# Editing a minibinder against a Chloroflexota glutaredoxin-domain protein

The surface this binder covers is a patchwork of loops and helices on a glutaredoxin domain-containing protein from Chloroflexota. A loop of small residues runs into a helix that opens with adjacent arginines, and nearby lie a lysine, a phenylalanine and several leucines.

Target sequence: MSNGLPPPEIIILPATGCRRSRKVLEYLETHHIPFTRIDLESTRGRELAAQYNLKASPGILVNEKSINPFDLLVQPTCQIDESAAQAIFRQGG

Starting binder, 89 residues: SSSLSGLSSAELEELKKIIKNEIIDQLNDEETQKYLRKQGVKKVENVNVTDKDVKEFMKMFGYSNPFLIPPYKQRKKYAEFAKKVILKQ

Co-folded model of the target and the binder:
Amino acid sequence: MSNGLPPPEIIILPATGCRRSRKVLEYLETHHIPFTRIDLESTRGRELAAQYNLKASPGILVNEKSINPFDLLVQPTCQIDESAAQAIFRQGG
Amino acid sequence: SSSLSGLSSAELEELKKIIKNEIIDQLNDEETQKYLRKQGVKKVENVNVTDKDVKEFMKMFGYSNPFLIPPYKQRKKYAEFAKKVILKQ
Repeated sequence: MSNGLPPPEIIILPATGCRRSRKVLEYLETHHIPFTRIDLESTRGRELAAQYNLKASPGILVNEKSINPFDLLVQPTCQIDESAAQAIFRQGG
Repeated sequence: SSSLSGLSSAELEELKKIIKNEIIDQLNDEETQKYLRKQGVKKVENVNVTDKDVKEFMKMFGYSNPFLIPPYKQRKKYAEFAKKVILKQ
């Protein structure tokens, strides 16, 4: 059984033209995981990037903690690590 | 805001790792490879990304604030950097 807590609050800050951003958005959408999208290029996106000291797109914020996208997306193939995704998006990190 | 001069040794090493991953990701990005093919540059497998490559990346792309540069705004510049890395393999 899940931990019984409410689903984590997920904010994704995608960057235009970033394949990692597309892969993360596609994953959340196809798995019906609720999230808030705030474009990295937007004023609010840039504010959050500075606040959390984001170094790579997409920004991934789960329960107000930043996730390094390279902990989720395996290079060089840019594939979602399913075990990492379950831990991050279903269990709150 | 963050800047390069304000980073500890540990933070700088973490940043270098992130940039190496970014370079590797872009070398394998379809849009970047499409641009390089138009210039006659063939994809090279197992590209070695050095600390010098990381330094040149940071210099070329400017690190005033923040380090997140949308790839579509930089595609040509990024492809030229990737070409340089490929050709020295």

The binder initially laid its first helix across target R19, R20, K55, F70, Q75 and P76, while a later loop reached toward target T16, C18, E41 and K55. Each step edited the reference, meaning the best design up to that point. All structures and changes in binding described here were computed, and none was measured.

## Step 1: R75->K

With R75->K, the binder ranked lower than the starting design, which remained the reference. Arginine and lysine both only grazed target G17 from the binder's fourth helix. The swap preserved the positive charge, but elsewhere binder D25 lost its hydrogen bond to target Q75, which may account for the decline.

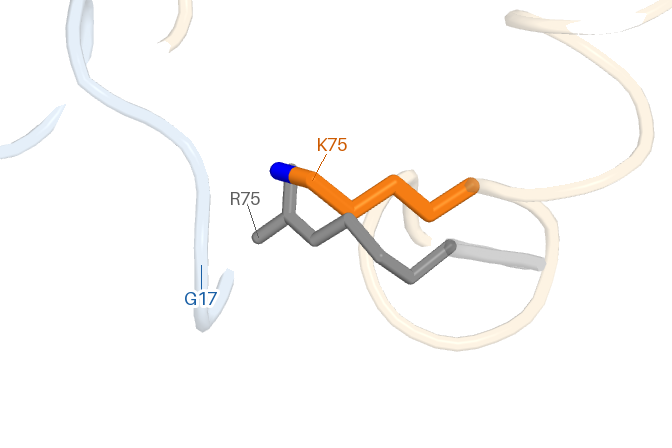
R75->K beside target G17, with the old side chain in gray, the new one in orange and target residues in blue. Dashes in these pictures mark polar contacts in a single prediction; the text goes by what most predictions agree on, which may be fewer bonds.

## Step 2: T32->V + R75->K

The pair T32->V + R75->K came out ahead in the prediction and became the reference. Binder K75 now lay against target G17 and hydrogen-bonded to its backbone, a natural pairing for an amine, although binder P70 lost contact with target E41.

Position 32, in the second helix, had no lasting contact as threonine or valine. Since R75->K alone had fallen behind, valine apparently made the difference alongside lysine, perhaps by adjusting the binder's own packing. It was never tested alone.

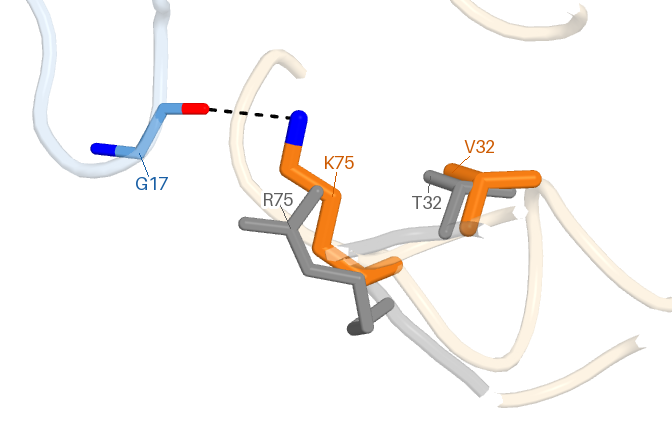
T32->V + R75->K, with target G17 drawn.

## Step 3: P66->S

Predicted binding improved with P66->S, and the edit was carried forward. This binder loop position gave up a backbone hydrogen bond to target K55 and was left just brushing A50, while binder Y72 gained contact with target S57. Proline restricts backbone shape, so removing it may have let the loop settle differently farther along.

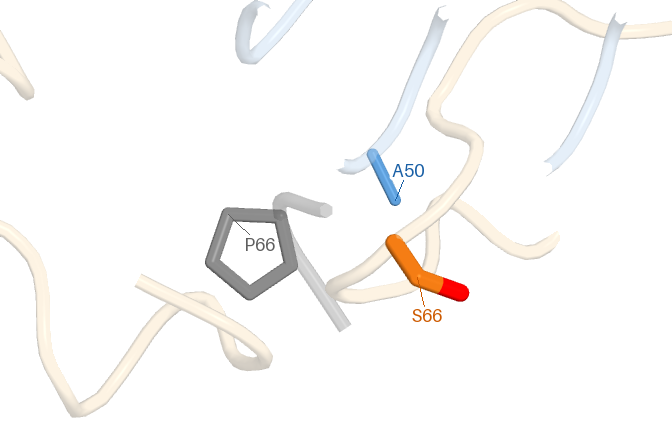
P66->S near target A50, with the old binder superimposed on the new pose.

## Step 4: Y72->M + K75->I

Y72->M + K75->I ranked far lower than the reference and was discarded. From its loop, binder Y72 had nestled against target A15, G17, C18 and S57, with hydrogen bonds to R20 and the S57 backbone. Methionine, lacking both ring and hydroxyl, touched only T16.

Isoleucine at binder position 75 could not reproduce the hydrogen bond to target G17, and binder K73 slipped off target T16. This step cannot divide the blame between the edits.

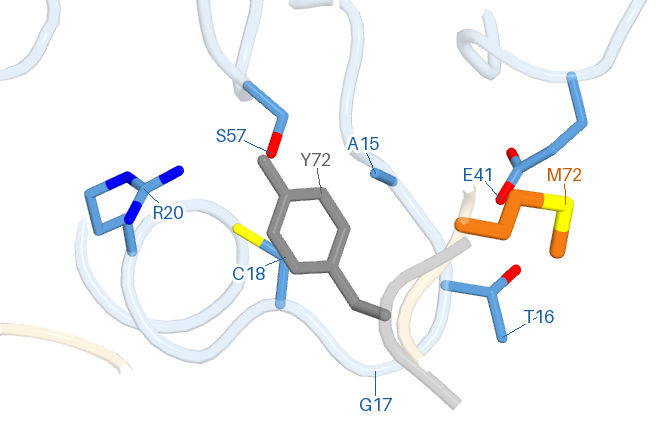
Y72->M among target A15, T16, G17, C18, R20, E41 and S57.

## Step 5: D25->E

The D25->E variant was predicted to bind much more weakly and was dropped. In the binder's first helix, D25 had formed salt bridges with target R19 and R20 and a hydrogen bond to Q75. Glutamate held on to R20 and Q75 but lost R19.

The pose also shifted. Binder N28 lost its hydrogen bond to target R19, and binder I69 left target L40 and K55. New contacts, including a salt bridge from binder K17 to target D71, did not compensate. The charge was the same, so the extra methylene probably spoiled the fit between the arginines.

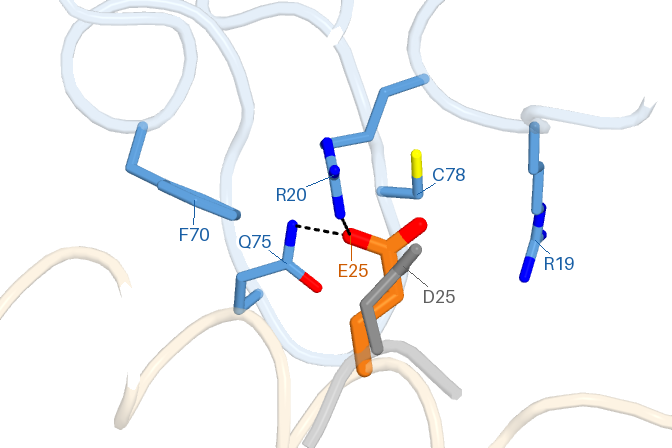
D25->E with target R19, R20, F70, Q75 and C78.

## Step 6: K75->E

Reversing a charge with K75->E greatly reduced predicted binding, so lysine stayed. A carboxylate cannot donate a hydrogen bond as lysine's amine can, and the link to the target G17 backbone disappeared. Binder D25 also packed less against target R19, and binder I69 came away from target K55, suggesting a wider disturbance.

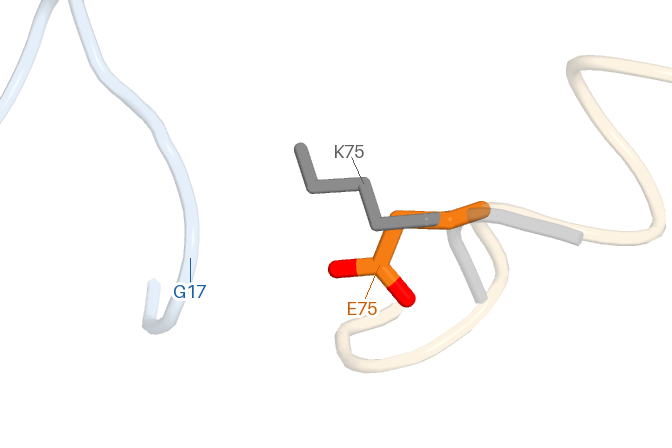
K75->E next to target G17.

## Step 7: N28->W

N28->W came out far behind in the prediction and was not kept. Binder N28, in the first helix, had a backbone hydrogen bond with target R19. Tryptophan rested on target P76 instead.

Aromatic rings often pair well with proline, but the neighbours suffered: binder D25 lost its packing with target R19 and its hydrogen bond to Q75, and binder I18 left target F70. The bulky ring may have unsettled the helix, and a new contact between binder L68 and target L40 did not make up for it.

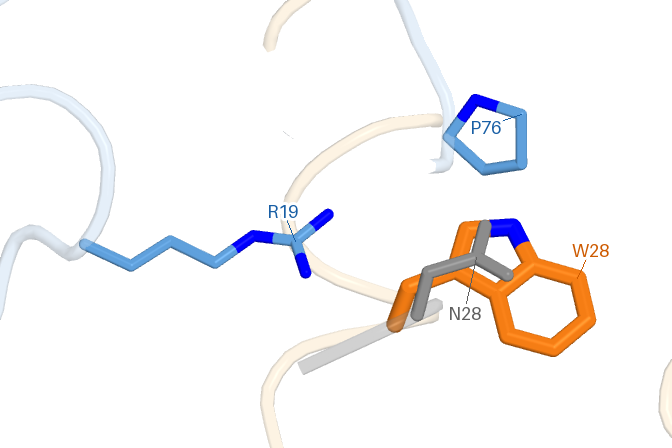
N28->W with target R19 and P76.

## Step 8: N28->F + F67->L

Together, N28->F + F67->L ranked far lower, leaving the reference as it was. Like tryptophan, phenylalanine at binder position 28 traded the hydrogen bond with target R19 for contact with P76. In the binder loop, F67 had leaned on target L40 and A49, whereas leucine only skimmed L54 and K55.

Binder I24, D25 and I69 also lost packing against target P76, R19 and K55, respectively. The resemblance to step 7 casts suspicion on position 28, though neither edit was isolated.

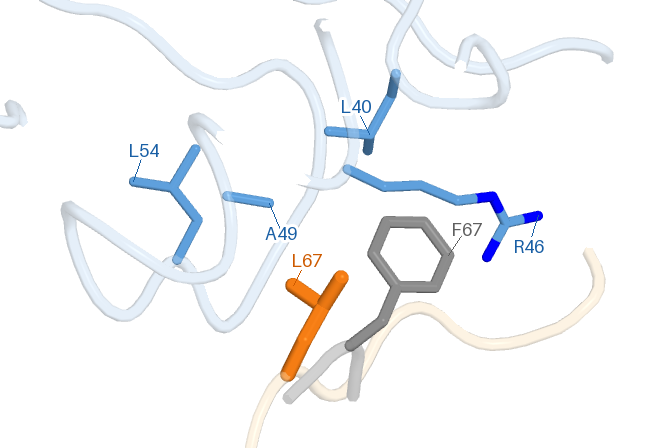
F67->L near target L40, R46, A49 and L54.

## Step 9: L68->D

Predicted binding was essentially unchanged by L68->D, and the reference kept its leucine. That loop residue had rested against target K55. Aspartate might have paired with the lysine's charge, but it made no persistent contact. The leucine's packing seems to have contributed little.

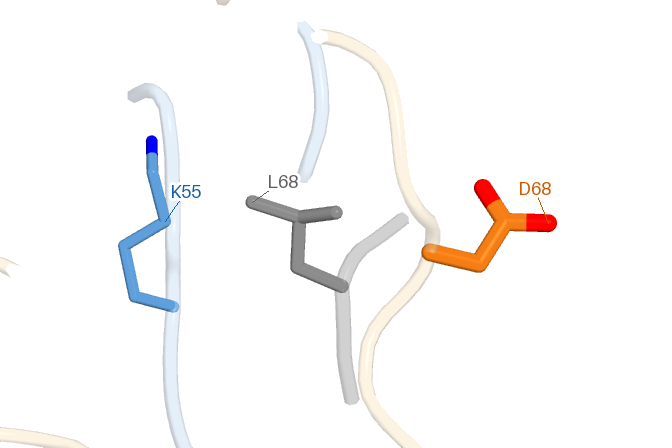
L68->D beside target K55.

## Step 10: N21->R + D25->N

The binder carrying N21->R + D25->N ranked far lower and was set aside. No reliable pose emerged, so its contacts cannot be described. In the reference, binder N21 had lain against target F70, and binder D25 had bridged target R19 and R20. Removing an acid and adding a base near those arginines plausibly worked against binding, but the separate effects are unknown.

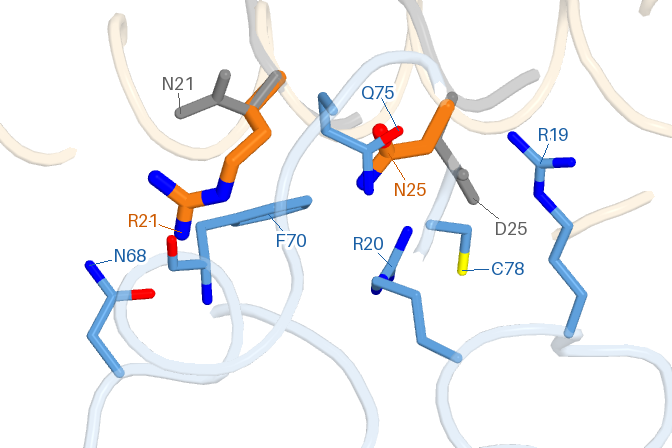
N21->R + D25->N, superimposed on the earlier design's pose, with target R19, R20, N68, F70, Q75 and C78.

## Step 11: Y72->F

With Y72->F, the binder was predicted to bind more weakly, and tyrosine was retained. Removing just the hydroxyl erased the hydrogen bonds to target R20 and the S57 backbone, and the ring was left only skimming T16 and G17.

The binder loop rearranged too, with F67 and I69 losing contacts as N65 and L68 gained some. The hydroxyl probably holds the ring in place, which would also fit methionine's sparse contact in step 4.

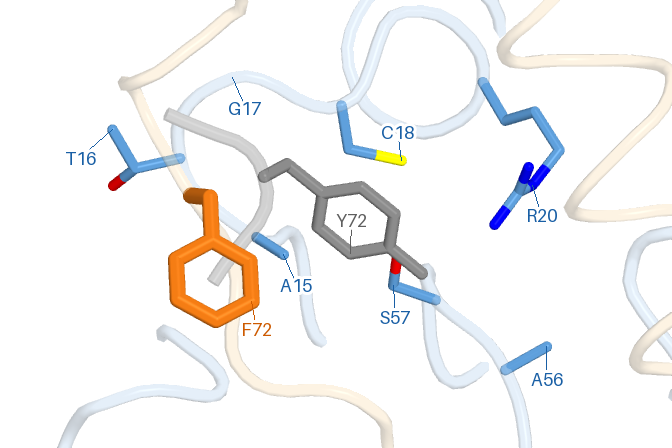
Y72->F among target A15, T16, G17, C18, R20, A56 and S57.

## Step 12: F67->V

F67->V was predicted to bind more tightly and became the new reference. The phenylalanine in the binder loop had covered target L40 and A49, while valine made no sustained contact with the target. The contacts do not explain the gain. They do show that this ring was dispensable, so its removal need not have caused the drop in step 8.

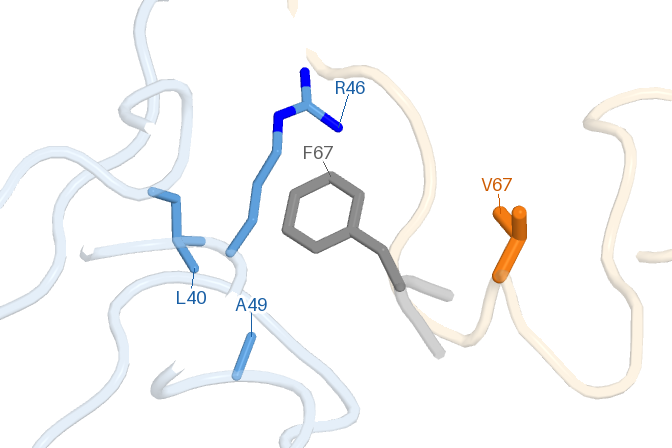
F67->V near target L40, R46 and A49.

## Step 13: L15->E

L15->E came out behind in the prediction and was not adopted. Leucine in the binder's first helix had packed against target K55, and glutamate formed a salt bridge with it instead. Binder Y63 gained a hydrogen bond to the K55 backbone, while binder I69 lost target L54.

Lysine has a long hydrocarbon stem beneath its charged tip. Covering that stem may be worth more here than an ion pair that must compete with water.

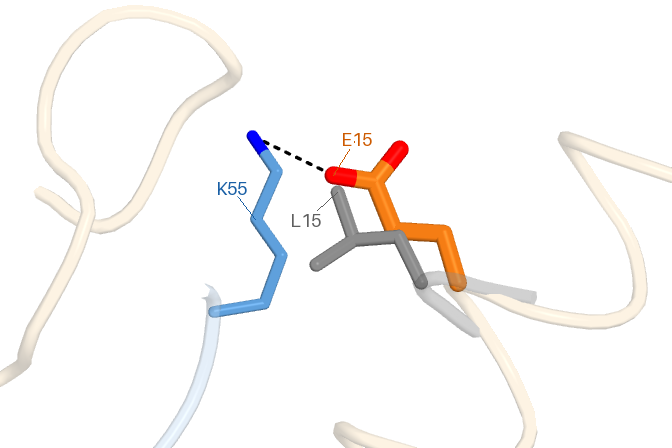
L15->E against target K55.

## Step 14: L15->I

After L15->I, the binder ranked about level with the reference, which stayed in place. Isoleucine lay against target K55 as leucine had, and binder L68 picked up contact with the same lysine. This fits a preference for a nonpolar side chain at position 15, with some freedom in its shape.

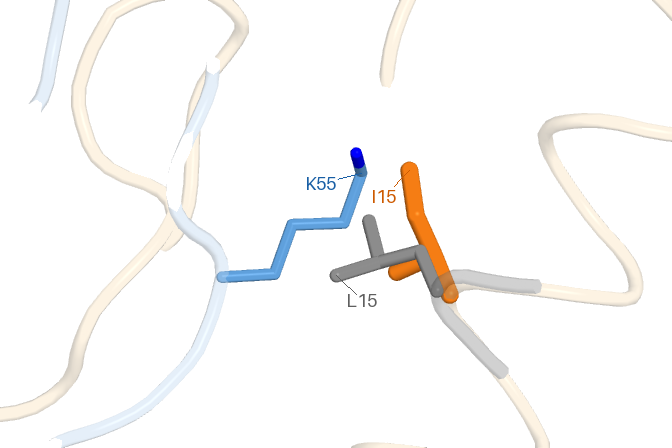
L15->I against target K55.

## Step 15: K75->S

Predicted binding fell sharply with K75->S, and the edit was rejected. Serine can donate a hydrogen bond, but it was probably too short to reach the target G17 backbone and made no stable contact. Glutamate and isoleucine had lost the same link, suggesting that this binder position needs both reach and a donor.

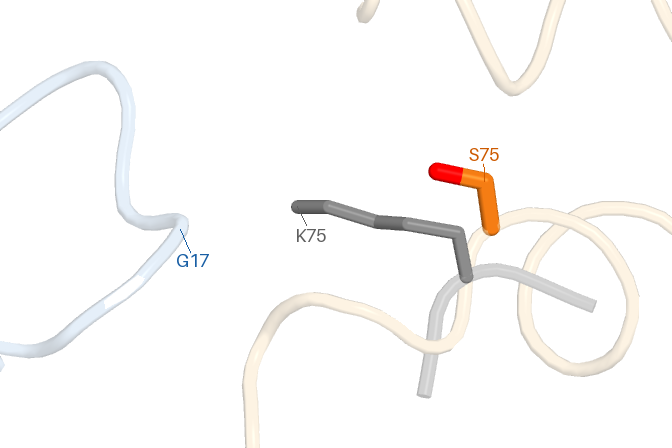
K75->S next to target G17.

## Step 16: I18->V

Trimming the first helix with I18->V left predicted binding about the same, and isoleucine stayed in the reference. Valine still touched target K55 and F70. Both side chains are branched and nonpolar, and the extra carbon apparently mattered little.

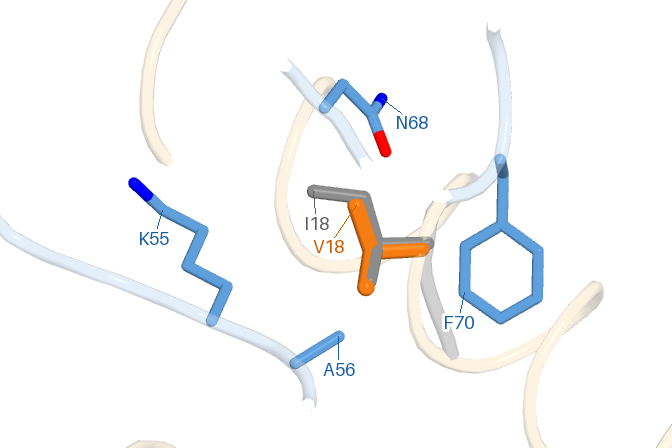
I18->V with target K55, A56, N68 and F70.

## Step 17: E22->G + Y72->R

E22->G + Y72->R finished far behind in the prediction and was not carried forward. The variant had no dependable pose. Binder E22 had formed a salt bridge with target R20, and binder Y72 had hydrogen-bonded to that same arginine.

Glycine removes the acid and tends to destabilize helices, while arginine brings positive charge toward a positive patch. Either could have contributed.

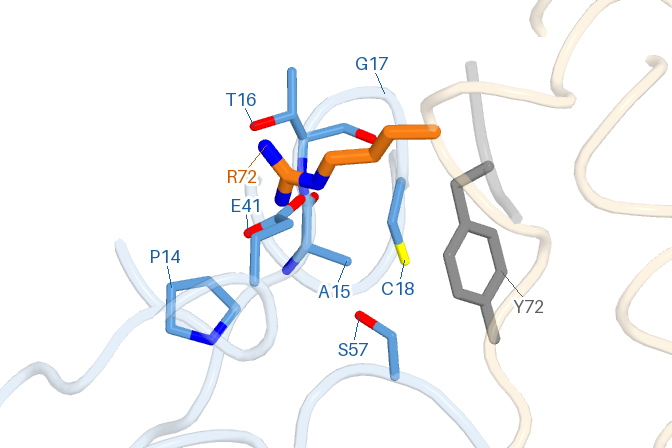
Y72->R, superimposed on the earlier design's pose, with target P14, A15, T16, G17, C18, E41 and S57.

## The final design

The best design was the reference from step 12, carrying T32->V + P66->S + F67->V + R75->K. It ranked far higher than the start, and its interface was predicted with confidence.

Final sequence: SSSLSGLSSAELEELKKIIKNEIIDQLNDEEVQKYLRKQGVKKVENVNVTDKDVKEFMKMFGYSNSVLIPPYKQKKKYAEFAKKVILKQ

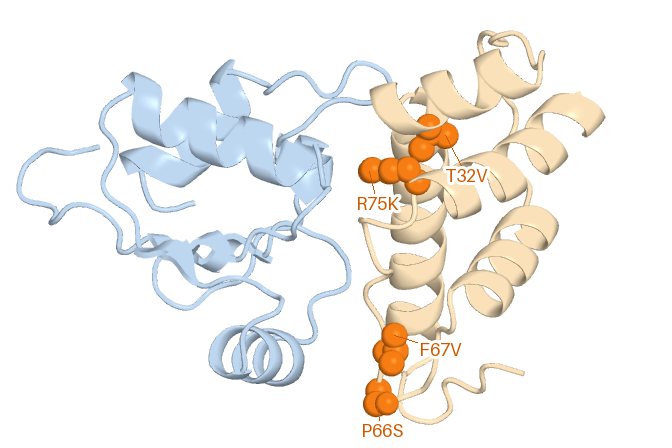
The final complex, with the target in pale blue, the binder in pale orange and side chains that differ from the start as orange spheres.

## What this target wants from a binder

The predictions favor a short acid at binder position 25, where aspartate engages target R19, R20 and Q75. Binder E22 and N28 flank it with a salt bridge and a backbone hydrogen bond, although E22 was never edited alone. Near target G17, they favor tyrosine at binder position 72, bonding to R20 and S57, and lysine at 75, reaching the G17 backbone when V32 is also present.

Around target K55 and F70, the modelled interface is suited by nonpolar side chains: leucine or isoleucine at binder position 15, and isoleucine or valine at 18. Binder I69 covers target L40, L54, K55 and A56, but was not varied. In that loop, serine at 66 and valine at 67 were preferred despite making little contact, and position 68 tolerated an acid.

The predictions argue against lengthening binder D25, placing a bulky aromatic at 28, removing the Y72 hydroxyl, making 75 short or acidic, or putting an acid at 15.